A protein surface built from helices often sets hydrocarbon and charge side by side, so that a binder must cover the first without stripping water from the second and offering nothing in return. The site considered here, on the Death on curing protein from Planctomycetota, poses this problem: aliphatic and aromatic side chains lie among acidic ones on a largely helical face. The binder is a nanobody of 116 residues. Every structure and binding effect described below is computed, and none has been measured.

The target sequence, which may represent one domain of the protein, is: MVEIVVSSPAEQEYAEALTWYAQRSPRVAQRFDDDFDQSLRLIAATPERFAKCDARHRFFLMRHFPYQIIYRNDATYLTVVAVAHTSREPEYWQGR

The starting nanobody sequence is: QLQLVESGGGLVQAGGSMRLSCAASGTISRYTMGWHRQAPGKQRELVAKIVVDVPFYDDSVKGRFTISRDNTKNTVYLQMNSLKVEDTAVYYCAAAERFTRSIMYWGQGTQVTVSS

The predicted pose of the binder on its target:
């Protein structure tokens, strides 16, 4: 299993999404948290399997939520650079 | 190295209340802090956790228990109300890595005994 590190901007995006769901339904927030954990496990198990979104980055579309996990390989670990709602401008996370 | 020390356990009658505290030796803001419990002969189970600032609860304690934390005091709390005999267990504070859910540190545990 490859180690995953979640960058500070991605951590903030995750926190905002989780809080948004929790304000509407704690049950849905729990499902979001579980789906995110499963998504990270799938990424760590087969990091090269998911589609590229540019030369250095790949994305994983969460199964039950409109969020993409944007990540890259930083040699000894994978870095999650964004937890992006699918309605956001493409590539807004460039430069992270 | 983070050390976690629980306090506040003891004997309480069913229907009563108790507040557990978990004092950490360092910064807790980067961890998912949680409370687990282990009843005699049972596996350790998650009771409550705070992910970022969002609390999550096992169904068996929803509406009765409240987890909170004070990052400036590096302390996590579990307020337990309407206690039942089934809540009798050793309660453990835990610090998990925020996104892998890997528990990095455990406290020593504090006994909670609910008498009928």
């Amino acid at each position: 299993m490859v180690e995953i590190v979640v960058s500070s901007p991605a951590e903030q995006e995750y926190a905002e999404a989780l809080t948004w769901y929790a304000q509407r339904s704690p049950r849905v927030a729990q499902r979001f948290d579980d789906d995110f954990d499963q998504s990270l496990r799938l990424i760590a198990a087969t990091p090269e399997r998911f589609a590229k979104c540019d030369a250095r980055h790949r994305f994983f579309l969460m199964r039950h939520f409109p969020y993409q996990i944007i990540y890259r390989n930083d040699a000894t670990y994978l870095t999650v650079v964004a937890v992006a709602h699918t309605s956001r401008e493409p590539e807004y996370w460039q430069g992270r | 190295q983070l050390q976690l020390v629980e306090s506040g356990g003891g004997l309480v009658q069913a229907g009563g209340s108790m507040r557990l505290s978990c004092a950490a030796s360092g910064t807790i803001s980067r961890y998912t802090m949680g409370w687990h419990r282990q009843a005699p002969g049972k596996q350790r189970e998650l009771v409550a956790k705070i992910v970022v600032d969002v609390p999550f609860y096992d169904d068996s304690v929803k509406g009765r228990f409240t987890i909170s934390r004070d990052n400036t005091k590096n302390t996590v709390y579990l307020q337990m109300n309407s206690l039942k005999v089934e809540d009798t267990a050793v309660y453990y504070c835990a610090a998990a890595e925020r996104f892998t859910r890997s528990i990095m540190y455990w406290g020593q545990g504090t006994q909670v005994t609910v008498s009928s």

Residues are numbered sequentially along each chain, without an antibody numbering scheme. In the starting model, the nanobody meets the target through its second and third complementarity-determining regions, CDR2 and CDR3. Each variant carries one edit and is compared with the parent sequence, meaning the best design up to that point. An edit is carried forward only where this is stated.

The first variant changes Val54 to Ser in CDR2, where the valine rests against the target's Leu18 and Ala22. Computationally, this binder compares unfavorably with the parent sequence. It has no reliably modelled placement on the target, so the reason must be inferred from the old contacts: a small polar side chain is probably a poor cover for a patch of hydrocarbon.

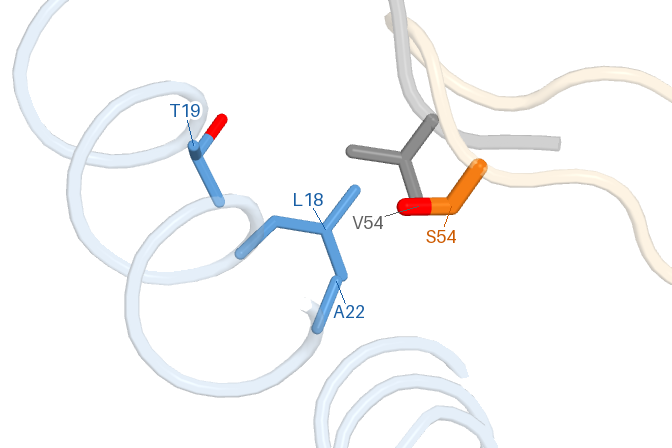
Val54 to Ser is shown near target Leu18, Thr19 and Ala22, with the old side chain in gray, the new one in orange and target residues in blue. Here and below, any dashes link polar atoms that lie close in one sampled model; the discussion ignores those that don't recur across predictions.

Nearby in CDR2, Phe56 to Ser replaces a ring that lies over the target's Ala29 and Gln30. The edit is predicted to compromise affinity for the target. The arrangement of the complex becomes uncertain. A phenyl ring can cover both an alanine methyl group and the methylenes of a glutamine, and serine probably offers too little surface to do the same.

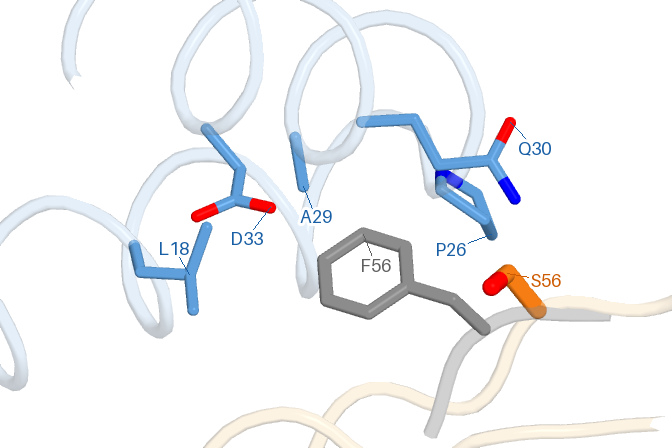
Phe56 to Ser is shown with target Leu18, Pro26, Ala29, Gln30 and Asp33.

Val52 to Pro alters a CDR2 residue in contact with the target's Tyr14 and Ala15. One would expect this variant to bind more weakly than the parent sequence. Its contacts cannot be assigned with confidence. Proline is also nonpolar, but it restricts the backbone and lacks an amide hydrogen, so the cost may come from a change in loop shape.

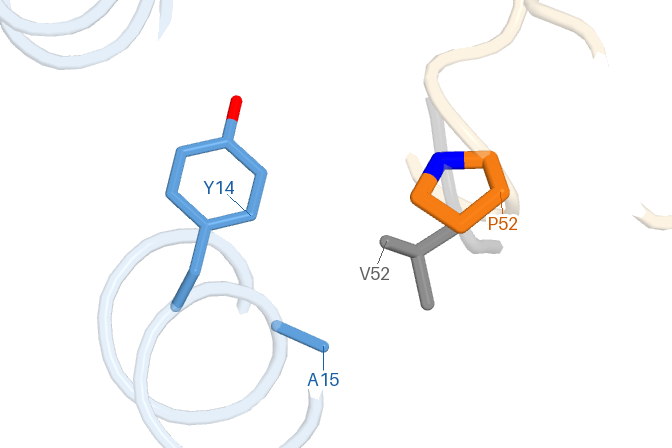
Val52 to Pro is shown beside target Tyr14 and Ala15.

The adjacent edit, Val51 to Ser, replaces a side chain that sits against the target's Tyr14 and Leu18. Computationally, the binder carrying it compares favorably with the parent sequence, and it becomes the new parent. Ser51 gives up the valine's packing and forms a hydrogen bond to Tyr14. Tyrosine offers a polar group as well as a ring, and a compact side chain bearing a hydroxyl appears to suit the space beside it.

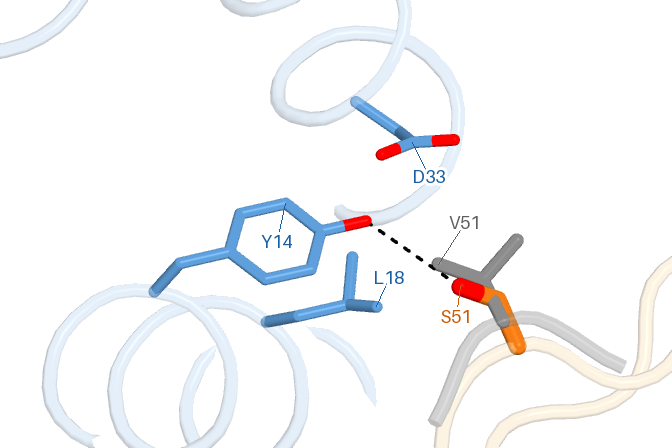
Val51 to Ser is shown with target Tyr14, Leu18 and Asp33.

Ser51 to Gly then removes the side chain that bonds to the target's Tyr14. In the prediction, this edit severely compromises affinity. No dependable bound structure emerges. Glycine supplies neither a hydroxyl nor packing surface, and its backbone freedom may also loosen CDR2.

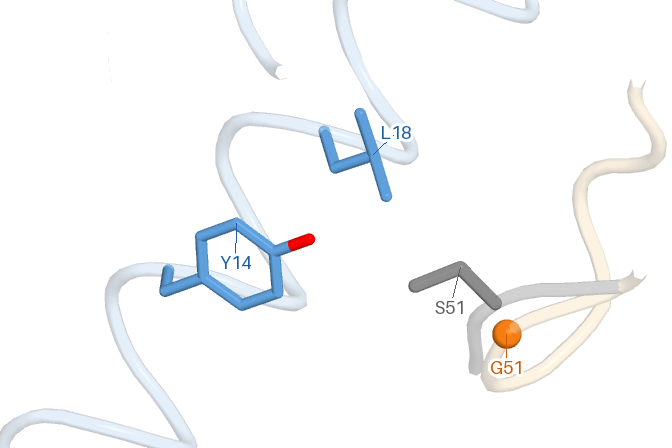
Ser51 to Gly is laid onto the parent's pose, beside target Tyr14 and Leu18.

In CDR3, Phe99 to Trp enlarges a ring nestled among the target's Val6, Glu11, Tyr14, Phe36 and Leu40. One would expect the variant to bind about as tightly as the parent sequence, which keeps its phenylalanine. Trp99 touches the same residues. This mostly hydrophobic pocket seems to accept either aromatic group, with no evident reward for the larger one.

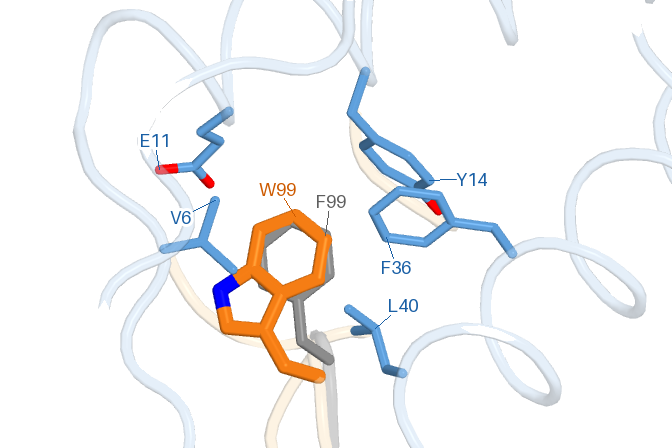
Phe99 to Trp is shown among target Val6, Glu11, Tyr14, Phe36 and Leu40.

Phe56 to Thr puts a branched side chain in place of the CDR2 ring covering the target's Ala29 and Gln30. Computationally, this binder compares very unfavorably with the parent sequence. The model leaves its position on the target unresolved. Threonine has a methyl group, but probably lacks the reach and breadth to lie across this stretch of helix.

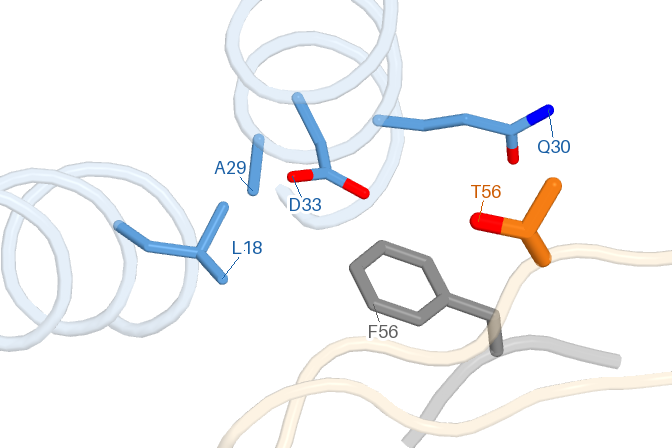
Phe56 to Thr is shown with target Leu18, Ala29, Gln30 and Asp33.

Val54 to Asp introduces a charge where CDR2 meets the target's Leu18 and Ala22. The edit is predicted to reduce affinity sharply. There is no trustworthy model of the new contacts, but a carboxylate is costly to remove from water, and neither leucine nor alanine has a side chain that could compensate.

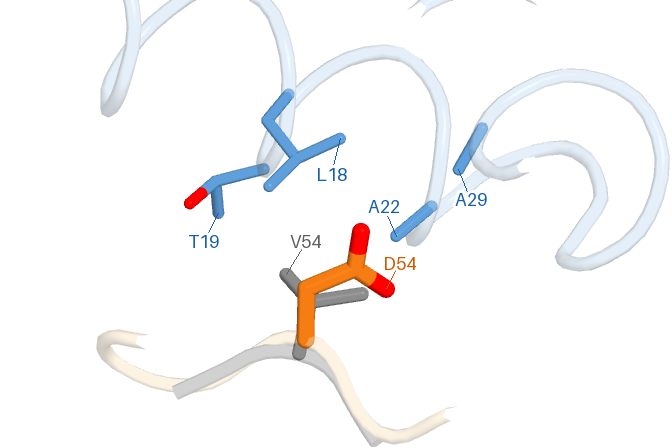
Val54 to Asp is laid onto the parent's pose, near target Leu18, Thr19, Ala22 and Ala29.

Arg101 to Asn changes a CDR3 residue that forms salt bridges with the target's Asp33, Asp34 and Asp37, bonds to the backbone of Asp33 and leans on Asp37. One would expect this variant to bind far more weakly than the parent sequence. It adopts no well-defined binding mode. Short and neutral, asparagine is unlikely to reach this acidic cluster and cannot offset its charge.

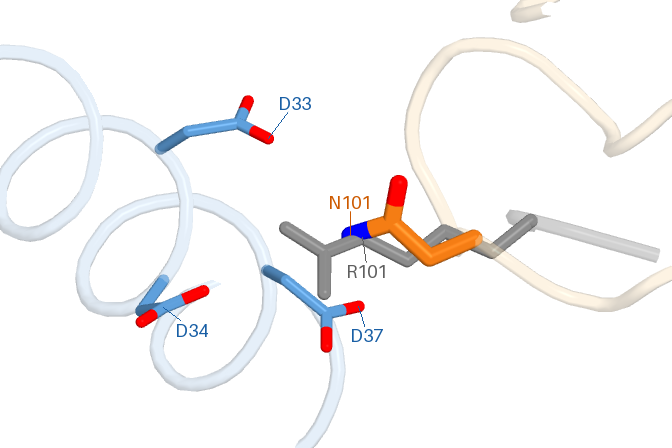
Arg101 to Asn is shown with target Asp33, Asp34 and Asp37.

Lys49 to Asn concerns a CDR2 residue that pairs with the target's Asp33 in the starting model but only grazes it in the present parent. Computationally, the variant binds less well than the parent sequence. Asn49 makes no persistent contact with the target. Because electrostatic attraction acts at a distance, the lysine may help near an acidic surface even without a firm salt bridge.

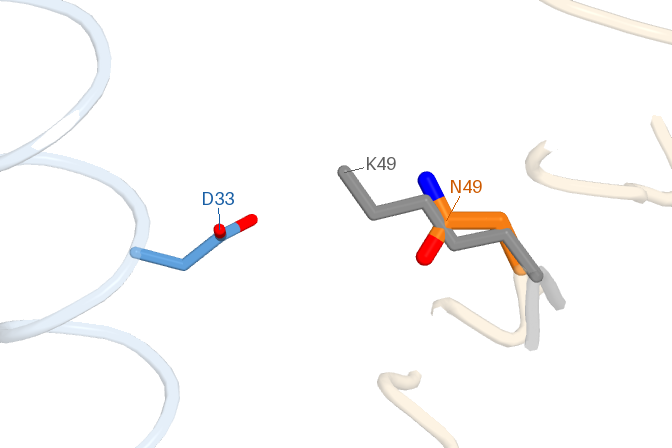
Lys49 to Asn is shown near target Asp33.

Phe56 to Asn substitutes a planar amide for the ring against the target's Ala29 and Gln30. The edit greatly lowers computed affinity. The complex can no longer be modelled with assurance. Together with serine and threonine, asparagine suggests that short polar groups cannot stand in for a broad nonpolar face here, although size and polarity are not separated by these edits.

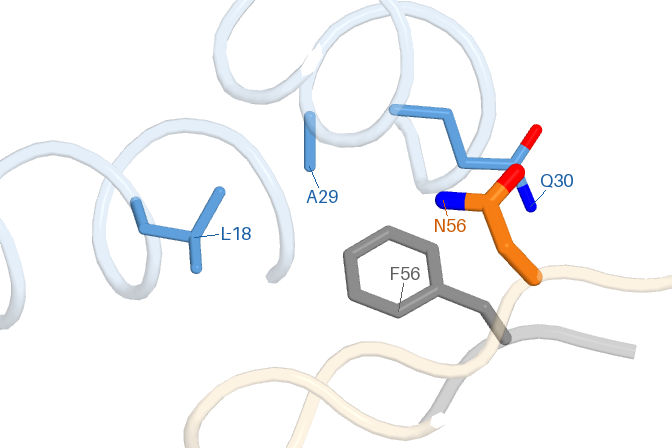
Phe56 to Asn is shown with target Leu18, Ala29 and Gln30.

Lys49 to His exchanges the flexible amine that brushes the target's Asp33 for an imidazole. One would expect weaker binding from this variant than from the parent sequence. His49, like Asn49, has no lasting contact with the target. Histidine is shorter than lysine and mostly uncharged at neutral pH, so both results are consistent with a benefit from a long, positive side chain.

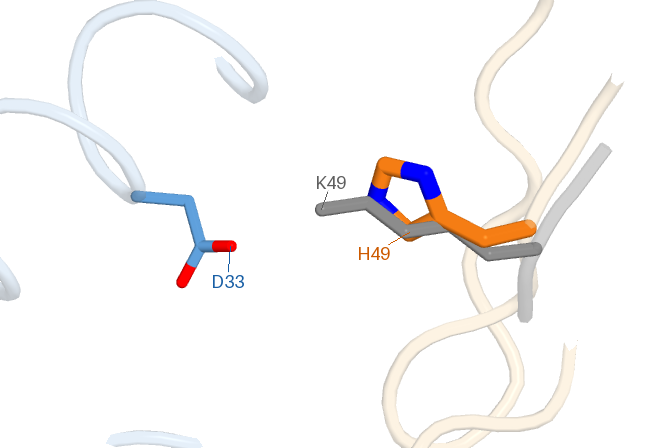
Lys49 to His is shown near target Asp33.

In CDR3, Arg98 to Ser replaces a residue that forms a salt bridge with the target's Glu11 and lies along Tyr14. Computationally, this binder fares much worse than the parent sequence. Its docking is uncertain. Arginine provides both a charge and an extended packing surface, and either loss could contribute, since serine removes them together.

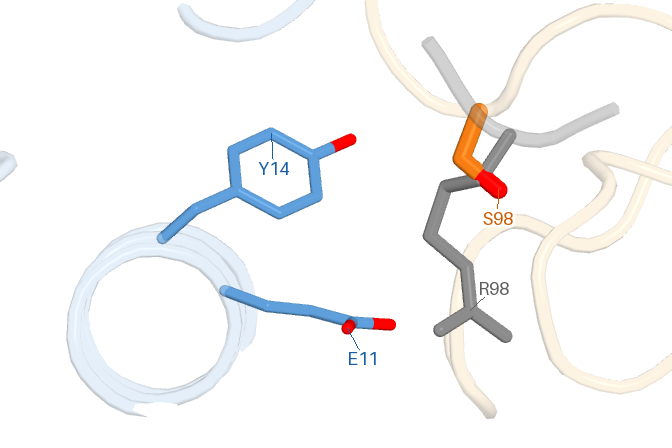
Arg98 to Ser is shown with target Glu11 and Tyr14.

Ser51 to Thr adds a methyl group to the CDR2 residue that is hydrogen bonded to the target's Tyr14. The edit boosts predicted affinity and is carried into the parent sequence. Thr51 rests against Tyr14 and Leu18, as the original valine does, and the serine's hydrogen bond is no longer seen. Threonine may combine valine's shape with a polarity better suited to these surroundings, though the contacts alone do not explain its advantage over valine.

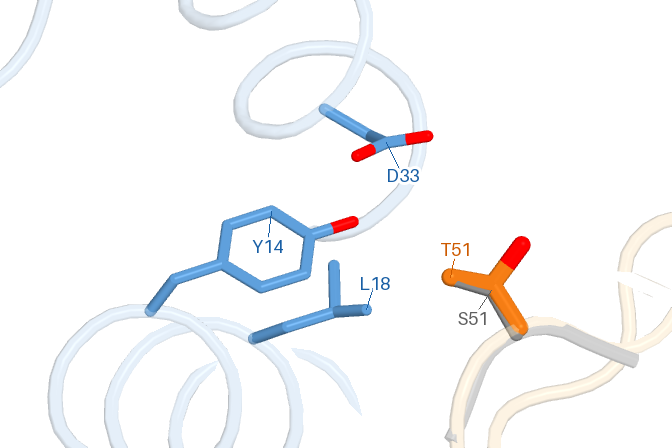
Ser51 to Thr is shown with target Tyr14, Leu18 and Asp33.

Thr51 to Leu places a longer, wholly nonpolar side chain at this contact with the target's Tyr14 and Leu18. One would expect the variant to bind much more weakly than the parent sequence. Leu51 still touches Leu18, but meets the target's Asp33 instead of Tyr14. Elsewhere, the binder's Arg98 loses its packing against Tyr14, and its Phe99 loses contact with the target's Leu40. Leucine is probably too large for the space, and appears to disturb the seating of CDR3 as well.

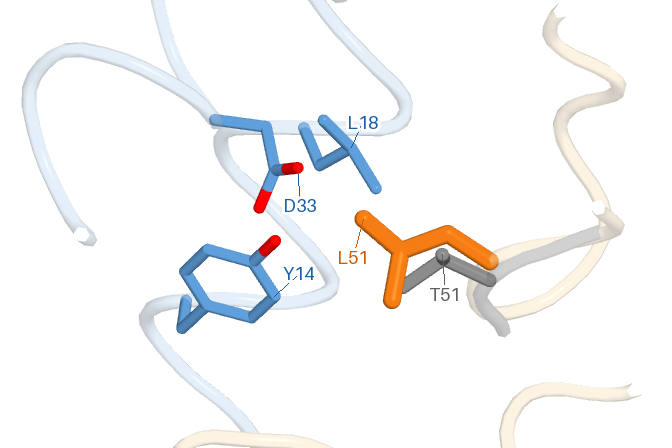
Thr51 to Leu is shown with target Tyr14, Leu18 and Asp33.

Thr32 to Ile falls in CDR1, at a residue with no consistent contact with the target. Computationally, the binder carrying this edit compares favorably with the parent sequence and takes its place. Ile32 makes no stable contact either, but the binder's Arg101 changes partners. It gains a hydrogen bond to the target's Tyr14, while losing its bond to the Asp33 backbone and its salt bridges to Asp34 and Asp37. Isoleucine may act indirectly, through packing within the nanobody that repositions CDR3, but why the exchange is a net gain is not evident from the contacts.

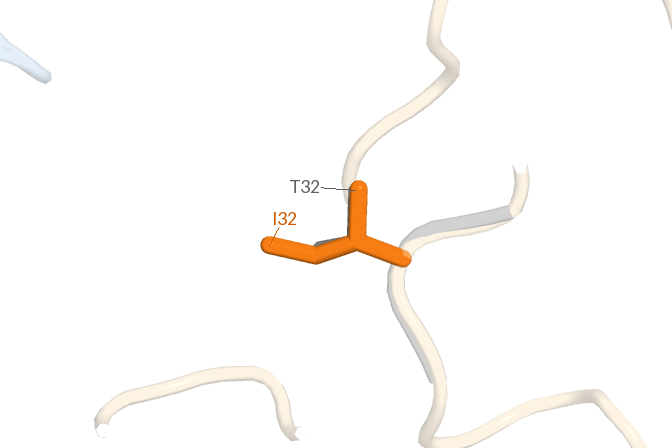
Thr32 to Ile is shown with no target residue close enough to be drawn.

Arg101 to Glu reverses the charge of a residue that now bonds to the target's Tyr14, pairs with Asp33 and rests on Asp37. The edit is predicted to compromise affinity heavily. No credible bound arrangement is found. Repulsion between the new carboxylate and the target's aspartates probably adds to the loss of the arginine's interactions.

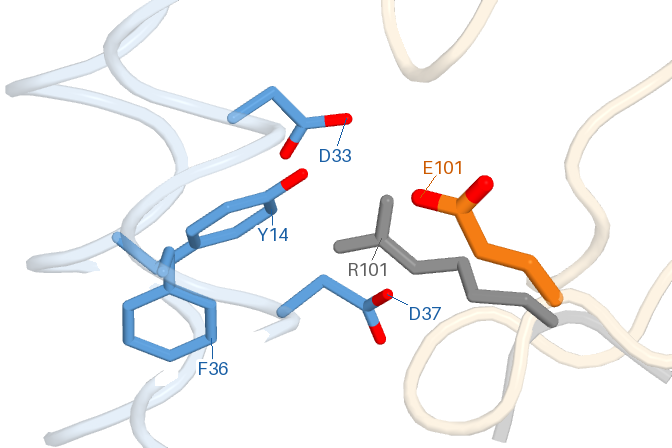
Arg101 to Glu is laid onto the parent's pose, with target Tyr14, Asp33, Phe36 and Asp37.

Val54 to Tyr brings an aromatic ring to the CDR2 contact with the target's Leu18 and Ala22. One would expect this variant to bind far less tightly than the parent sequence. Its placement is too doubtful for contacts to be read, but tyrosine may be too bulky to fit against the helix. With the serine and aspartate results, this suggests a position that needs to be both compact and nonpolar.

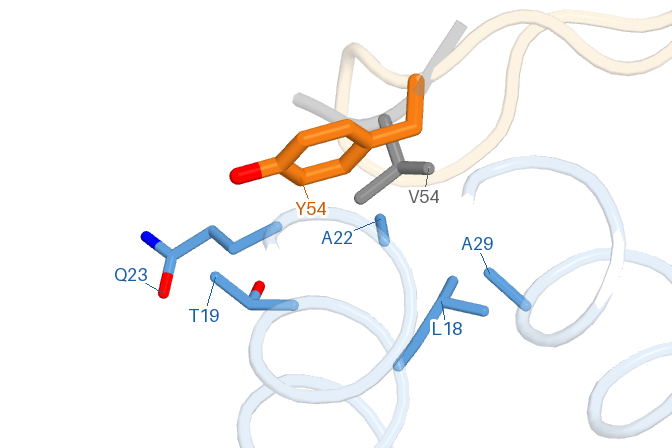
Val54 to Tyr is shown with target Leu18, Thr19, Ala22, Gln23 and Ala29.

Arg101 to Tyr sets a large neutral side chain where arginine engages the target's Tyr14, Asp33 and Asp37. Computationally, the variant compares very poorly with the parent sequence. The model does not settle on a bound geometry. Tyrosine can pack and donate a hydrogen bond but cannot form a salt bridge with aspartate, so positive charge is plausibly what it, asparagine and glutamate all fail to supply.

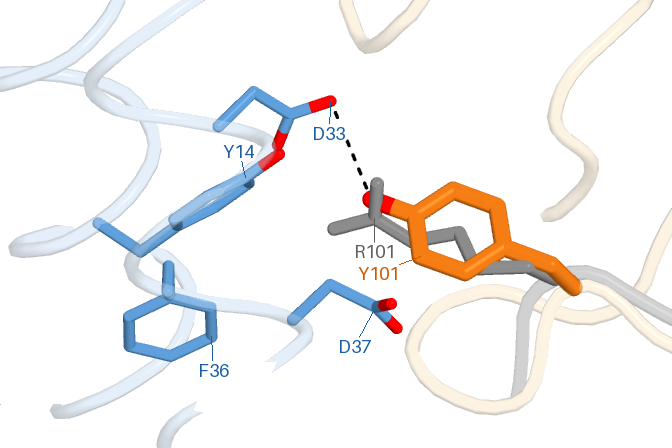
Arg101 to Tyr is shown with target Tyr14, Asp33, Phe36 and Asp37.

The best design overall carries Thr32 to Ile and Val51 to Thr, the latter reached by way of serine. It is predicted to bind far better than the starting nanobody, and its interface is modelled with confidence.

Its sequence is: QLQLVESGGGLVQAGGSMRLSCAASGTISRYIMGWHRQAPGKQRELVAKITVDVPFYDDSVKGRFTISRDNTKNTVYLQMNSLKVEDTAVYYCAAAERFTRSIMYWGQGTQVTVSS

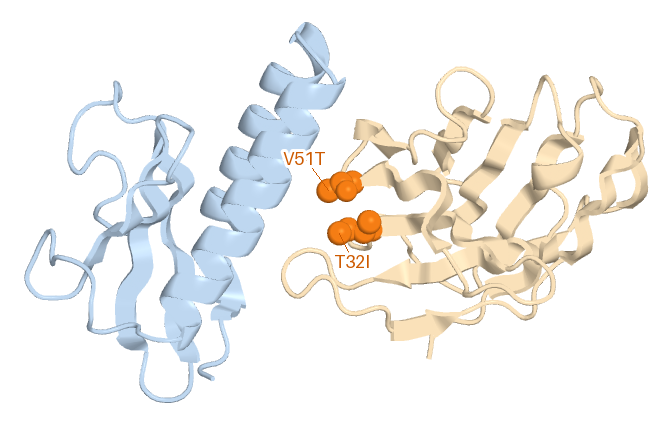
The whole final complex is shown with the target in pale blue, the binder in pale orange and the changed side chains, Ile32 and Thr51, as orange spheres.

Taken together, the predictions favor a binder that covers the target's nonpolar surface with closely fitted side chains and meets its acidic residues with positive charge. In CDR3, Phe or Trp at position 99 occupies the pocket lined by the target's Val6, Tyr14, Phe36 and Leu40, while Arg98 and Arg101 pair with the target's Glu11 and Asp33, respectively, and both engage its Tyr14. Lysine is preferred at binder position 49 despite its slight contact. The binder's Arg30 also pairs with Glu11 in the final model, although no variant tests its contribution.

In CDR2, the predictions favor a small hydroxyl-bearing residue at position 51, with threonine the best of those tried. They also favor valines at 52 and 54 against the target helix bearing Ala15, Leu18 and Ala22, and a broad phenyl ring at 56 over the target's Ala29 and Gln30. Away from direct contact, isoleucine is preferred to threonine at binder position 32. The changes to avoid in the binder are glycine or leucine at 51, proline at 52, polar or bulky groups at 54, short polar groups at 56, and the loss of positive charge at 49 and, above all, at 98 and 101.